The target is a STAS/SEC14 domain-containing protein from Sphingomonadaceae, and the binder is a 77-residue minibinder.

Target sequence: MFDAQFDPRRCRLHIRYTGFWSAHDAHAIVDRMRAALAGAAGPAARSFTLLDDLRDWPVQSQEVLEITRGFADLVRRAPVSLNAMIVPSALLRLQVGRTLHDLPNCSIFDTYEEADRWLAKVETVAT
Starting binder sequence: MPEDLTPEERRAEDEFDRFIDELRRLQQRGAENGVGPEQNAAVEEFFKRYLAGGLSMERVIELAEETLERLERRRRR

Predicted structure:
Amino acid sequence: MFDAQFDPRRCRLHIRYTGFWSAHDAHAIVDRMRAALAGAAGPAARSFTLLDDLRDWPVQSQEVLEITRGFADLVRRAPVSLNAMIVPSALLRLQVGRTLHDLPNCSIFDTYEEADRWLAKVETVAT
Amino acid sequence: MPEDLTPEERRAEDEFDRFIDELRRLQQRGAENGVGPEQNAAVEEFFKRYLAGGLSMERVIELAEETLERLERRRRR
Repeated sequence: MFDAQFDPRRCRLHIRYTGFWSAHDAHAIVDRMRAALAGAAGPAARSFTLLDDLRDWPVQSQEVLEITRGFADLVRRAPVSLNAMIVPSALLRLQVGRTLHDLPNCSIFDTYEEADRWLAKVETVAT
Repeated sequence: MPEDLTPEERRAEDEFDRFIDELRRLQQRGAENGVGPEQNAAVEEFFKRYLAGGLSMERVIELAEETLERLERRRRR
């Protein structure tokens, strides 16, 4: 499953990844990712932070991982100021780490709290 | 494709990919049989020991299979 929620107060896109994906699922979700990034940027291409939440995402097949390499390209082209990934699994970290070498504004964390704190450094809170 | 891999490096990468695919299949079987969280925790622990040099790939698979079979027996009544 792929769930994207935009928080306009923080200007943060939170994407949750869950379950075992088929290749068909991965292809369909590439389009959802593109739409979520475009929606967060809006017509003015505003800068936003991205929280990739992989806490409930198990290890995926090689085929799925190859398709998700396209996510890195989508994120690179979007106005993402910082991209935090929550990846507590050592297995999954190895898999996703292979795709992140081209994303200098991306970091991996064990917990939501660490990732949230890191993103907050560049976010402006409107209260 | 990386064209700078030697034949030996390519074989090692293929072996590692098969190892990861086997672990994935065991985790998926655990999820299908209602023992996913317990199996995933065990596989994670064995994999960390592999990374530390304390277990071979083959030994991690053996332990993961044994753990899954034990969990499945506990679940079946």

Structures and outcomes alike are computed, not measured: every gain, loss or draw described here is a model's estimate.

I would appreciate it if you could let me know whether changing R24Y and E44Y together tends to improve or spoil binding to the target. The running best is the starting design. Its R24, on helix 1, lies against the target's V59, Q60 and S61. Its E44, on helix 2, hydrogen-bonds to the target's S89 and to the backbone of A90.

Prediction: the pair tends to spoil it, by a plain margin, so the starting design stays. The modelled complex no longer settles into a placement that can be trusted, so no new contacts can be read for either tyrosine. A likely reason is that tyrosine brings bulk but no charge, where the binder had a long cation and an acid.

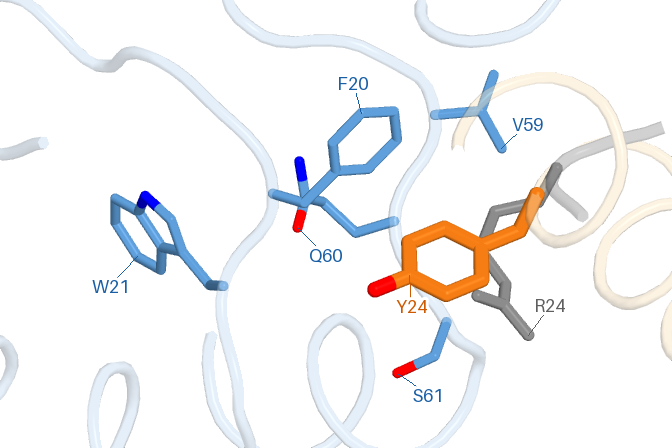
Close-up of R24Y, with the old side chain in gray, the new one in orange and the target's F20, W21, V59, Q60 and S61 in blue. The close-ups each come from a single predicted structure, whose polar contacts are dashed; a bond that most other predictions lack is treated as absent in the text.

Would a candidate with F47M and K48L hurt the binder's grip on the target? Both positions are on helix 2. In the running best, F47 sits against the target's A90, L91 and L94, while its neighbor K48 rests on A90.

Prediction: yes, it would weaken binding, again plainly, and neither change is kept. The model loses its firm placement of the binder, so what M47 and L48 touch is unknown. Perhaps methionine, which is not aromatic, fills the space over the two leucines less well than phenylalanine, but the lost lysine could matter just as much.

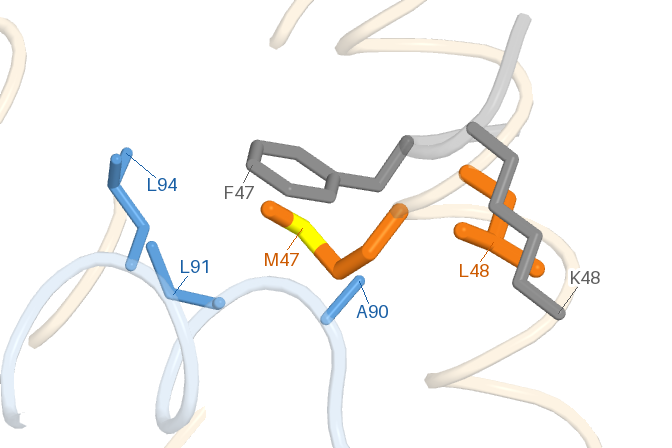
Close-up of F47M and K48L, with the target's A90, L91 and L94.

Does a candidate with E9Q and F16Q represent an improvement in binding to the target? Both residues are on helix 1. E9 has no steady contact with the target; F16 lies against the target's L94.

Prediction: yes, a large improvement, and both changes carry forward. Q16 still lies against L94. Nearby, the binder's E13 now forms a salt bridge with the target's R98, and I20 reaches V59. One inference is that a polar side chain suits position 16, close to a charged arginine, better than a greasy aromatic ring. Since E9Q came along too, the credit can't be assigned.

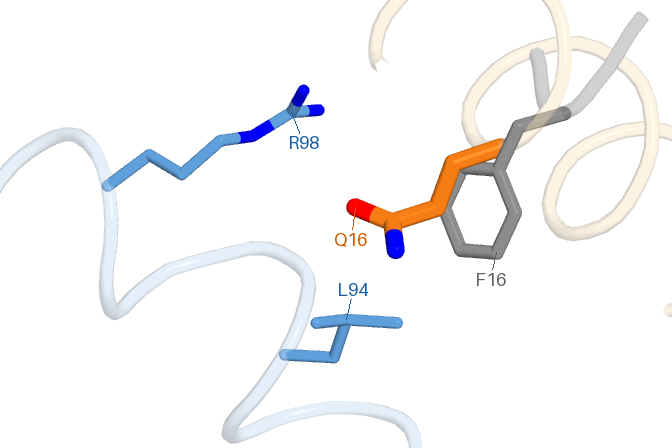
Close-up of F16Q, with the target's L94 and R98.

I'm worried that I20L, R24L and Q28F might wreck binding. Should I be? All three are on helix 1. In the running best, I20 nestles among the target's V59, L91, L94 and Q95; R24 spans F20, V59, Q60 and S61; and Q28 touches F20.

Prediction: yes, binding should worsen by a large margin, so the changes are dropped. No dependable arrangement emerges for the new side chains. Three changes at once hide the culprit, but R24L removes a positive charge from a stretch that includes polar Q60 and S61, which may be part of the trouble.

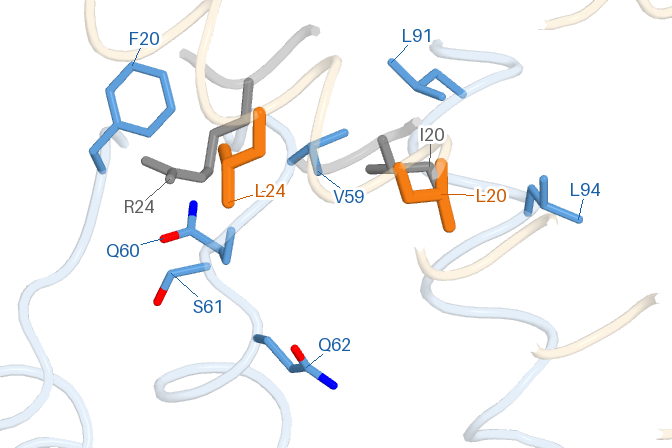
Close-up of R24L and I20L, with the target's F20, V59, Q60, S61, Q62, L91 and L94.

I would appreciate it if you could let me know whether E13Y, R24A and A41E, made together, tend to improve or spoil binding. In the running best, E13 holds the target's R98 in a salt bridge, and R24 covers F20, V59, Q60 and S61. A41, on helix 2, has no steady contact.

Prediction: they tend to spoil it, and badly; the running best stands. Y13 still lies on R98, and its backbone hydrogen-bonds there, but the salt bridge is gone. A24 keeps only V59, and E41 finds no partner. Elsewhere, the binder's I20 loses V59 and L91, while D21 picks up Q62. The likely reason is simple: tyrosine lacks the acid's charge, and alanine lacks arginine's length.

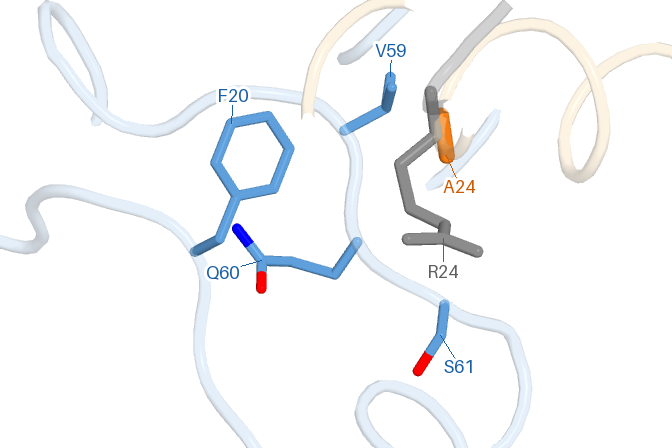
Close-up of R24A, with the target's F20, V59, Q60 and S61.

Would M1S, D4N and E13D hurt the binder's grip on the target? M1 and D4 belong to the loop before helix 1, and neither has a steady contact. E13 is the residue that pairs with the target's R98.

Prediction: no, they would improve it, by a plain margin, and all three join E9Q and F16Q in the running best. D13 keeps both the salt bridge and the close contact with R98, which makes sense because aspartate has the same charge on a shorter chain. S1 only grazes the target's H101, and N4 touches nothing steadily. The contacts therefore don't show where the gain comes from.

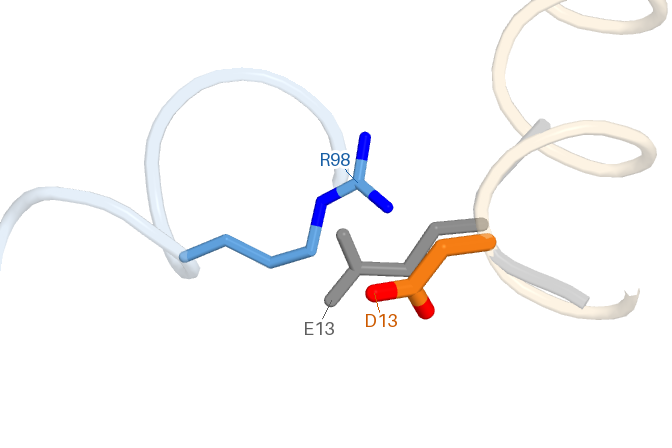
Close-up of E13D, with the target's R98.

Does a candidate with Q27H, E44F and K48M represent an improvement in binding? In the running best, Q27 on helix 1 touches the target's F20. On helix 2, E44 hydrogen-bonds to S89 and the backbone of A90, and K48 rests on A90.

Prediction: no, a large regression, and nothing carries over. The binder's position becomes uncertain, leaving no new contacts to report. E44F and K48M both swap a charged side chain for a hydrophobic one, and phenylalanine cannot make E44's side-chain hydrogen bonds. That may explain much of the loss, though Q27H is not cleared.

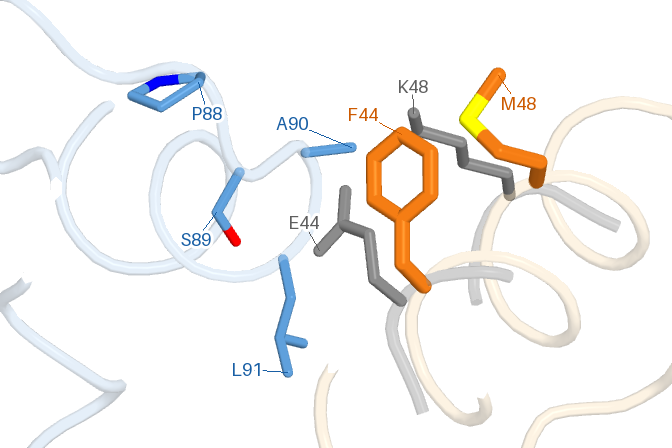
Close-up of E44F and K48M laid onto the earlier design's pose, with the target's P88, S89, A90 and L91.

I'm worried that D13E, D21F and K48H might wreck binding. Should I be? In the running best, D13 pairs with the target's R98, D21 on helix 1 just grazes S61, and K48 lies on A90.

Prediction: yes, binding should worsen by a large margin, and the running best is unchanged. E13 retains the salt bridge but not the close packing on R98. F21 has no steady contact, and H48 only skims A90. The binder's I20 also loses L91, and E44 loses its packing on A90. A hydrophobic ring without a partner at position 21 is a plausible liability, but the three changes can't be separated.

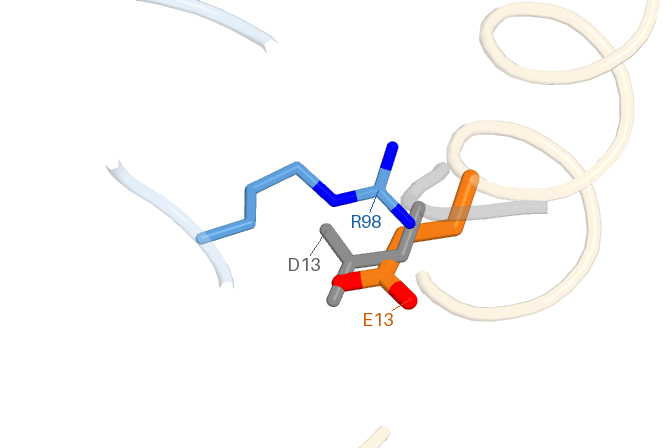
Close-up of D13E, with the target's R98.

I would appreciate it if you could let me know whether I20V with Q27Y tends to improve or spoil binding. I20 in the running best contacts the target's V59, L91, L94 and Q95, and Q27 contacts F20.

Prediction: the pair tends to spoil it, severely, so neither change is adopted. V20 holds on to L91 alone. Y27 keeps F20 and adds V59 and L91, yet those additions don't rescue the candidate. The likely reason is size: valine is one carbon shorter than isoleucine and gives up much of its reach.

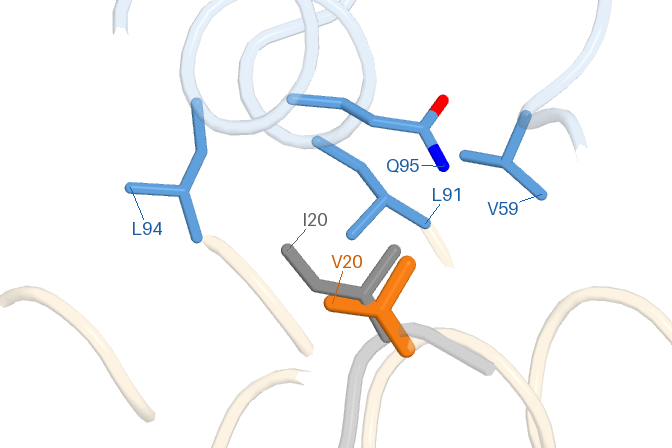
Close-up of I20V, with the target's V59, L91, L94 and Q95.

Would a candidate with A31S, E45A and K48R hurt the binder's grip on the target? A31, at the far end of helix 1, just grazes the target's F20. E45, on helix 2, has no steady contact, and K48 lies on A90.

Prediction: no, binding should hold steady, and with no gain the running best stays as it is. S31 now sits more firmly on F20. R48 remains on A90 and adds a hydrogen bond to the backbone of P88. Arginine keeps lysine's positive charge, which probably helps to explain why the swap is tolerated.

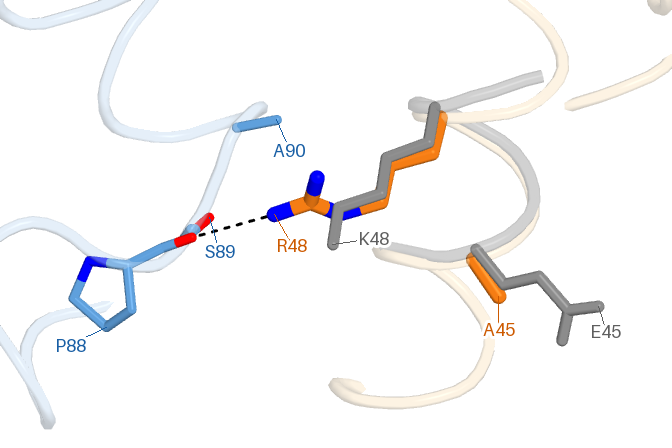
Close-up of K48R and E45A, with the target's P88, S89 and A90.

Does a candidate with I20G, D21M and F47A represent an improvement in binding? In the running best, I20 touches V59, L91, L94 and Q95 of the target, D21 brushes S61, and F47 covers A90, L91 and L94.

Prediction: no, a large regression; all three changes are discarded. The model can't place this candidate reliably. Glycine has no side chain and alanine only a small one, so two hydrophobic contacts with the target's leucines are probably stripped away together. D21M may add to the damage.

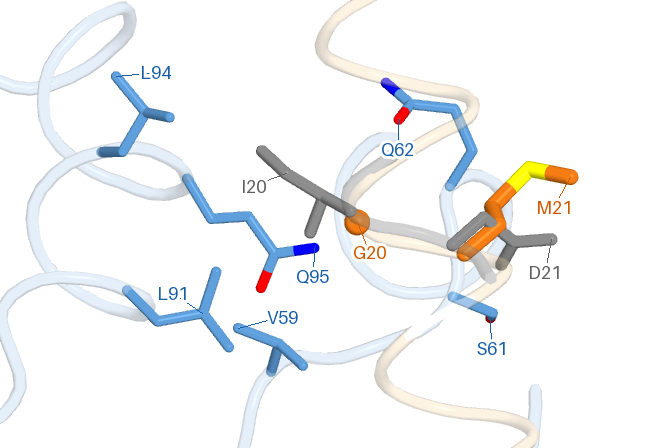
Close-up of I20G and D21M laid onto the earlier design's pose, with the target's V59, S61, Q62, L91, L94 and Q95.

I'm worried that D17H and E44L might wreck binding. Should I be? D17, on helix 1, forms a salt bridge with the target's R98 and lies against Q62. E44 hydrogen-bonds to S89 and the backbone of A90.

Prediction: yes, binding should fall sharply, and the running best remains. No trustworthy pose survives to show what H17 and L44 do. Both changes remove an acid: histidine can't supply the negative charge that pairs with R98, and leucine can't hydrogen-bond through its side chain.

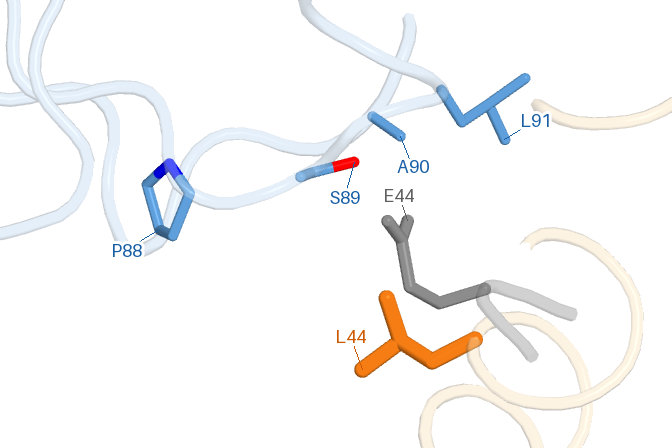
Close-up of E44L laid onto the earlier design's pose, with the target's P88, S89, A90 and L91.

I would appreciate it if you could let me know whether D21G plus E44A tends to improve or spoil binding. D21 only grazes the target's S61, whereas E44 has its hydrogen bonds to S89 and the A90 backbone.

Prediction: the pair tends to spoil it, by a large margin, and is not kept. Once more the modelled placement is unreliable. Alanine is too small and nonpolar to replace glutamate's hydrogen bonds, a likely cause. Glycine can also loosen a helix, so D21G shares the suspicion.

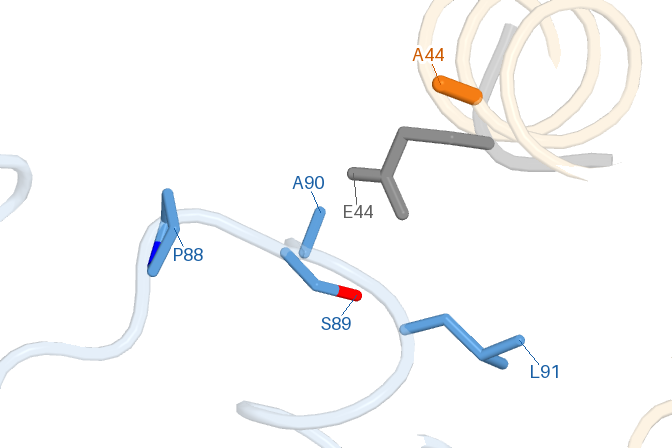
Close-up of E44A laid onto the earlier design's pose, with the target's P88, S89, A90 and L91.

Would A31S, K48R and R77Q hurt the binder's grip on the target? A31 grazes the target's F20, K48 lies on A90, and R77, in the loop at the binder's C-terminal end, has no steady contact.

Prediction: no, binding should stay about the same, and the running best does too. S31 sits on F20, and R48 rests on A90 while hydrogen-bonding to the backbone of P88. Q77 touches nothing steadily, and the binder's I20 loses Q95. Position 48 again keeps its positive charge, consistent with a swap that costs little.

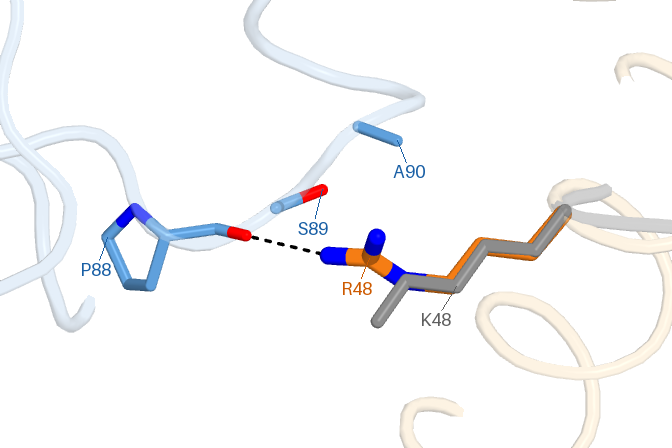
Close-up of K48R, with the target's P88, S89 and A90.

Does a candidate with Q16F, R24I and E44R represent an improvement in binding? Q16F restores the starting residue. In the running best, Q16 touches the target's L94, R24 spans F20, V59, Q60 and S61, and E44 hydrogen-bonds to S89 and the A90 backbone.

Prediction: no, a large regression, with nothing carried forward. The pose is too uncertain to yield contacts. R24I deletes a positive charge and E44R reverses a negative one, so the charge pattern on this face changes considerably, which may be the problem.

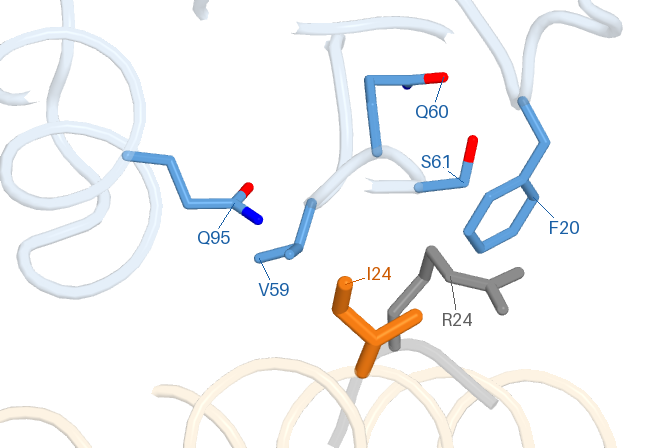
Close-up of R24I, with the target's F20, V59, Q60, S61 and Q95.

I'm worried that I20A and Q27E might wreck binding. Should I be? I20 fills the space by V59, L91, L94 and Q95 of the target, and Q27 touches F20.

Prediction: yes, binding should worsen greatly, and the running best holds. The model offers no convincing placement. Alanine is much smaller than isoleucine and probably leaves that hydrophobic patch poorly covered. Q27E adds a negative charge beside an aromatic residue, and its share is unknown.

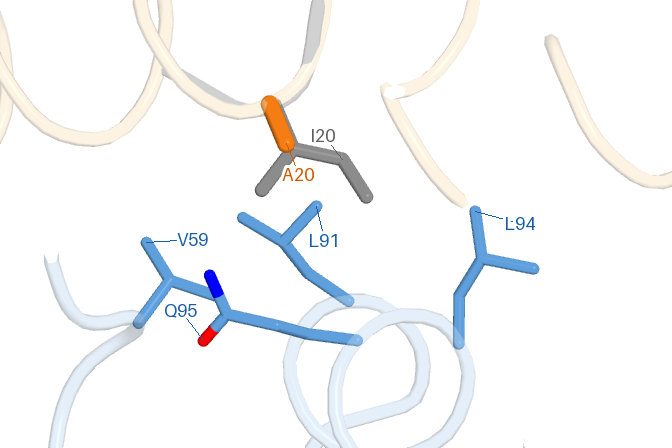
Close-up of I20A laid onto the earlier design's pose, with the target's V59, L91, L94 and Q95.

I would appreciate it if you could let me know whether S1H, E44D and L51A together tend to improve or spoil binding. S1 grazes the target's H101, E44 has its hydrogen bonds to S89 and the A90 backbone, and L51, further along helix 2, skims A90.

Prediction: they tend to spoil it, by a large margin, and are not adopted. D44 keeps the old hydrogen bonds and adds one to the backbone of L91. H1 grazes H101 and D102, A51 loses its touch on A90, and the binder's I20 loses V59. These contacts don't fully explain so large a drop.

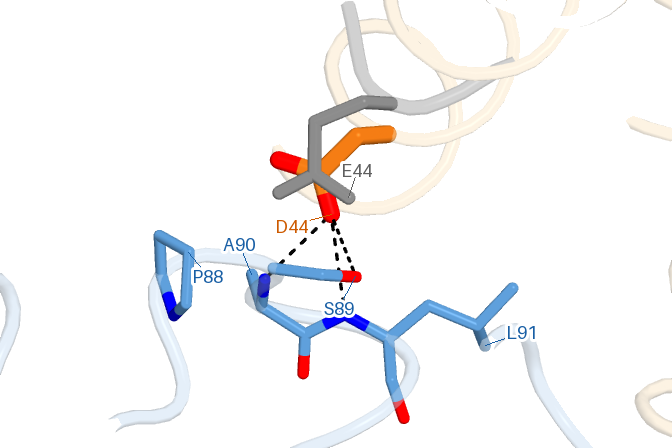
Close-up of E44D, with the target's P88, S89, A90 and L91.

The overall best is therefore the candidate carrying M1S, D4N, E9Q, E13D and F16Q, predicted to bind far better than the starting design.

Final binder sequence: SPENLTPEQRRADDEQDRFIDELRRLQQRGAENGVGPEQNAAVEEFFKRYLAGGLSMERVIELAEETLERLERRRRR

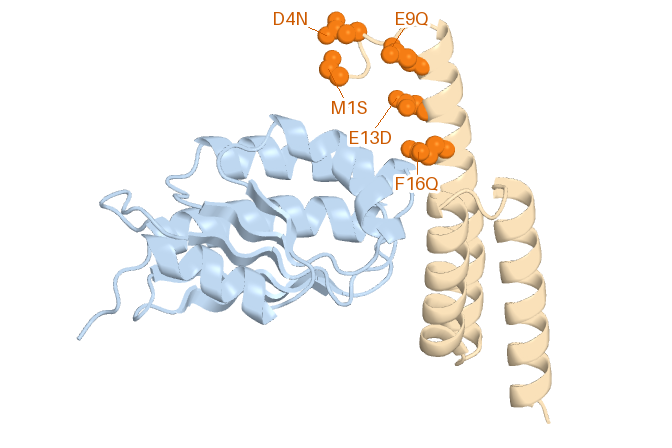
The whole final complex, with the target in pale blue, the binder in pale orange and the side chains that differ from the start as orange spheres.

What does this target want from a binder? The predictions favor two helices that share the work. On helix 1, acids at 13 and 17 face the target's R98. Aspartate at 13 belongs to the best design, while tyrosine there and histidine at 17 appear only in losing candidates. Glutamine at 16 is favored over phenylalanine, though never tested alone.

Position 20 calls for isoleucine against V59, L91, L94 and Q95: leucine, valine, alanine and glycine all came with large predicted losses, always alongside other changes. L23, on L91, was never varied. Position 24 favors a long, positive arginine; tyrosine, leucine, alanine and isoleucine all sit in losing candidates. Glutamines at 27 and 28 touch F20, and no replacement tried there has helped.

On helix 2, glutamate at 44 looks hard to replace. Even aspartate, which keeps its hydrogen bonds, came with a loss, though two other changes came with it. Position 47 favors a large aromatic, and 48 a positive charge, with lysine and arginine about equal.

What to avoid, then, is trimming the hydrophobic residues at 20 and 47, or putting greasy side chains where 24, 44 and 48 carry charge. Changes at 1, 4 and 9 came with gains, but their contacts don't say why, so they are weaker lessons.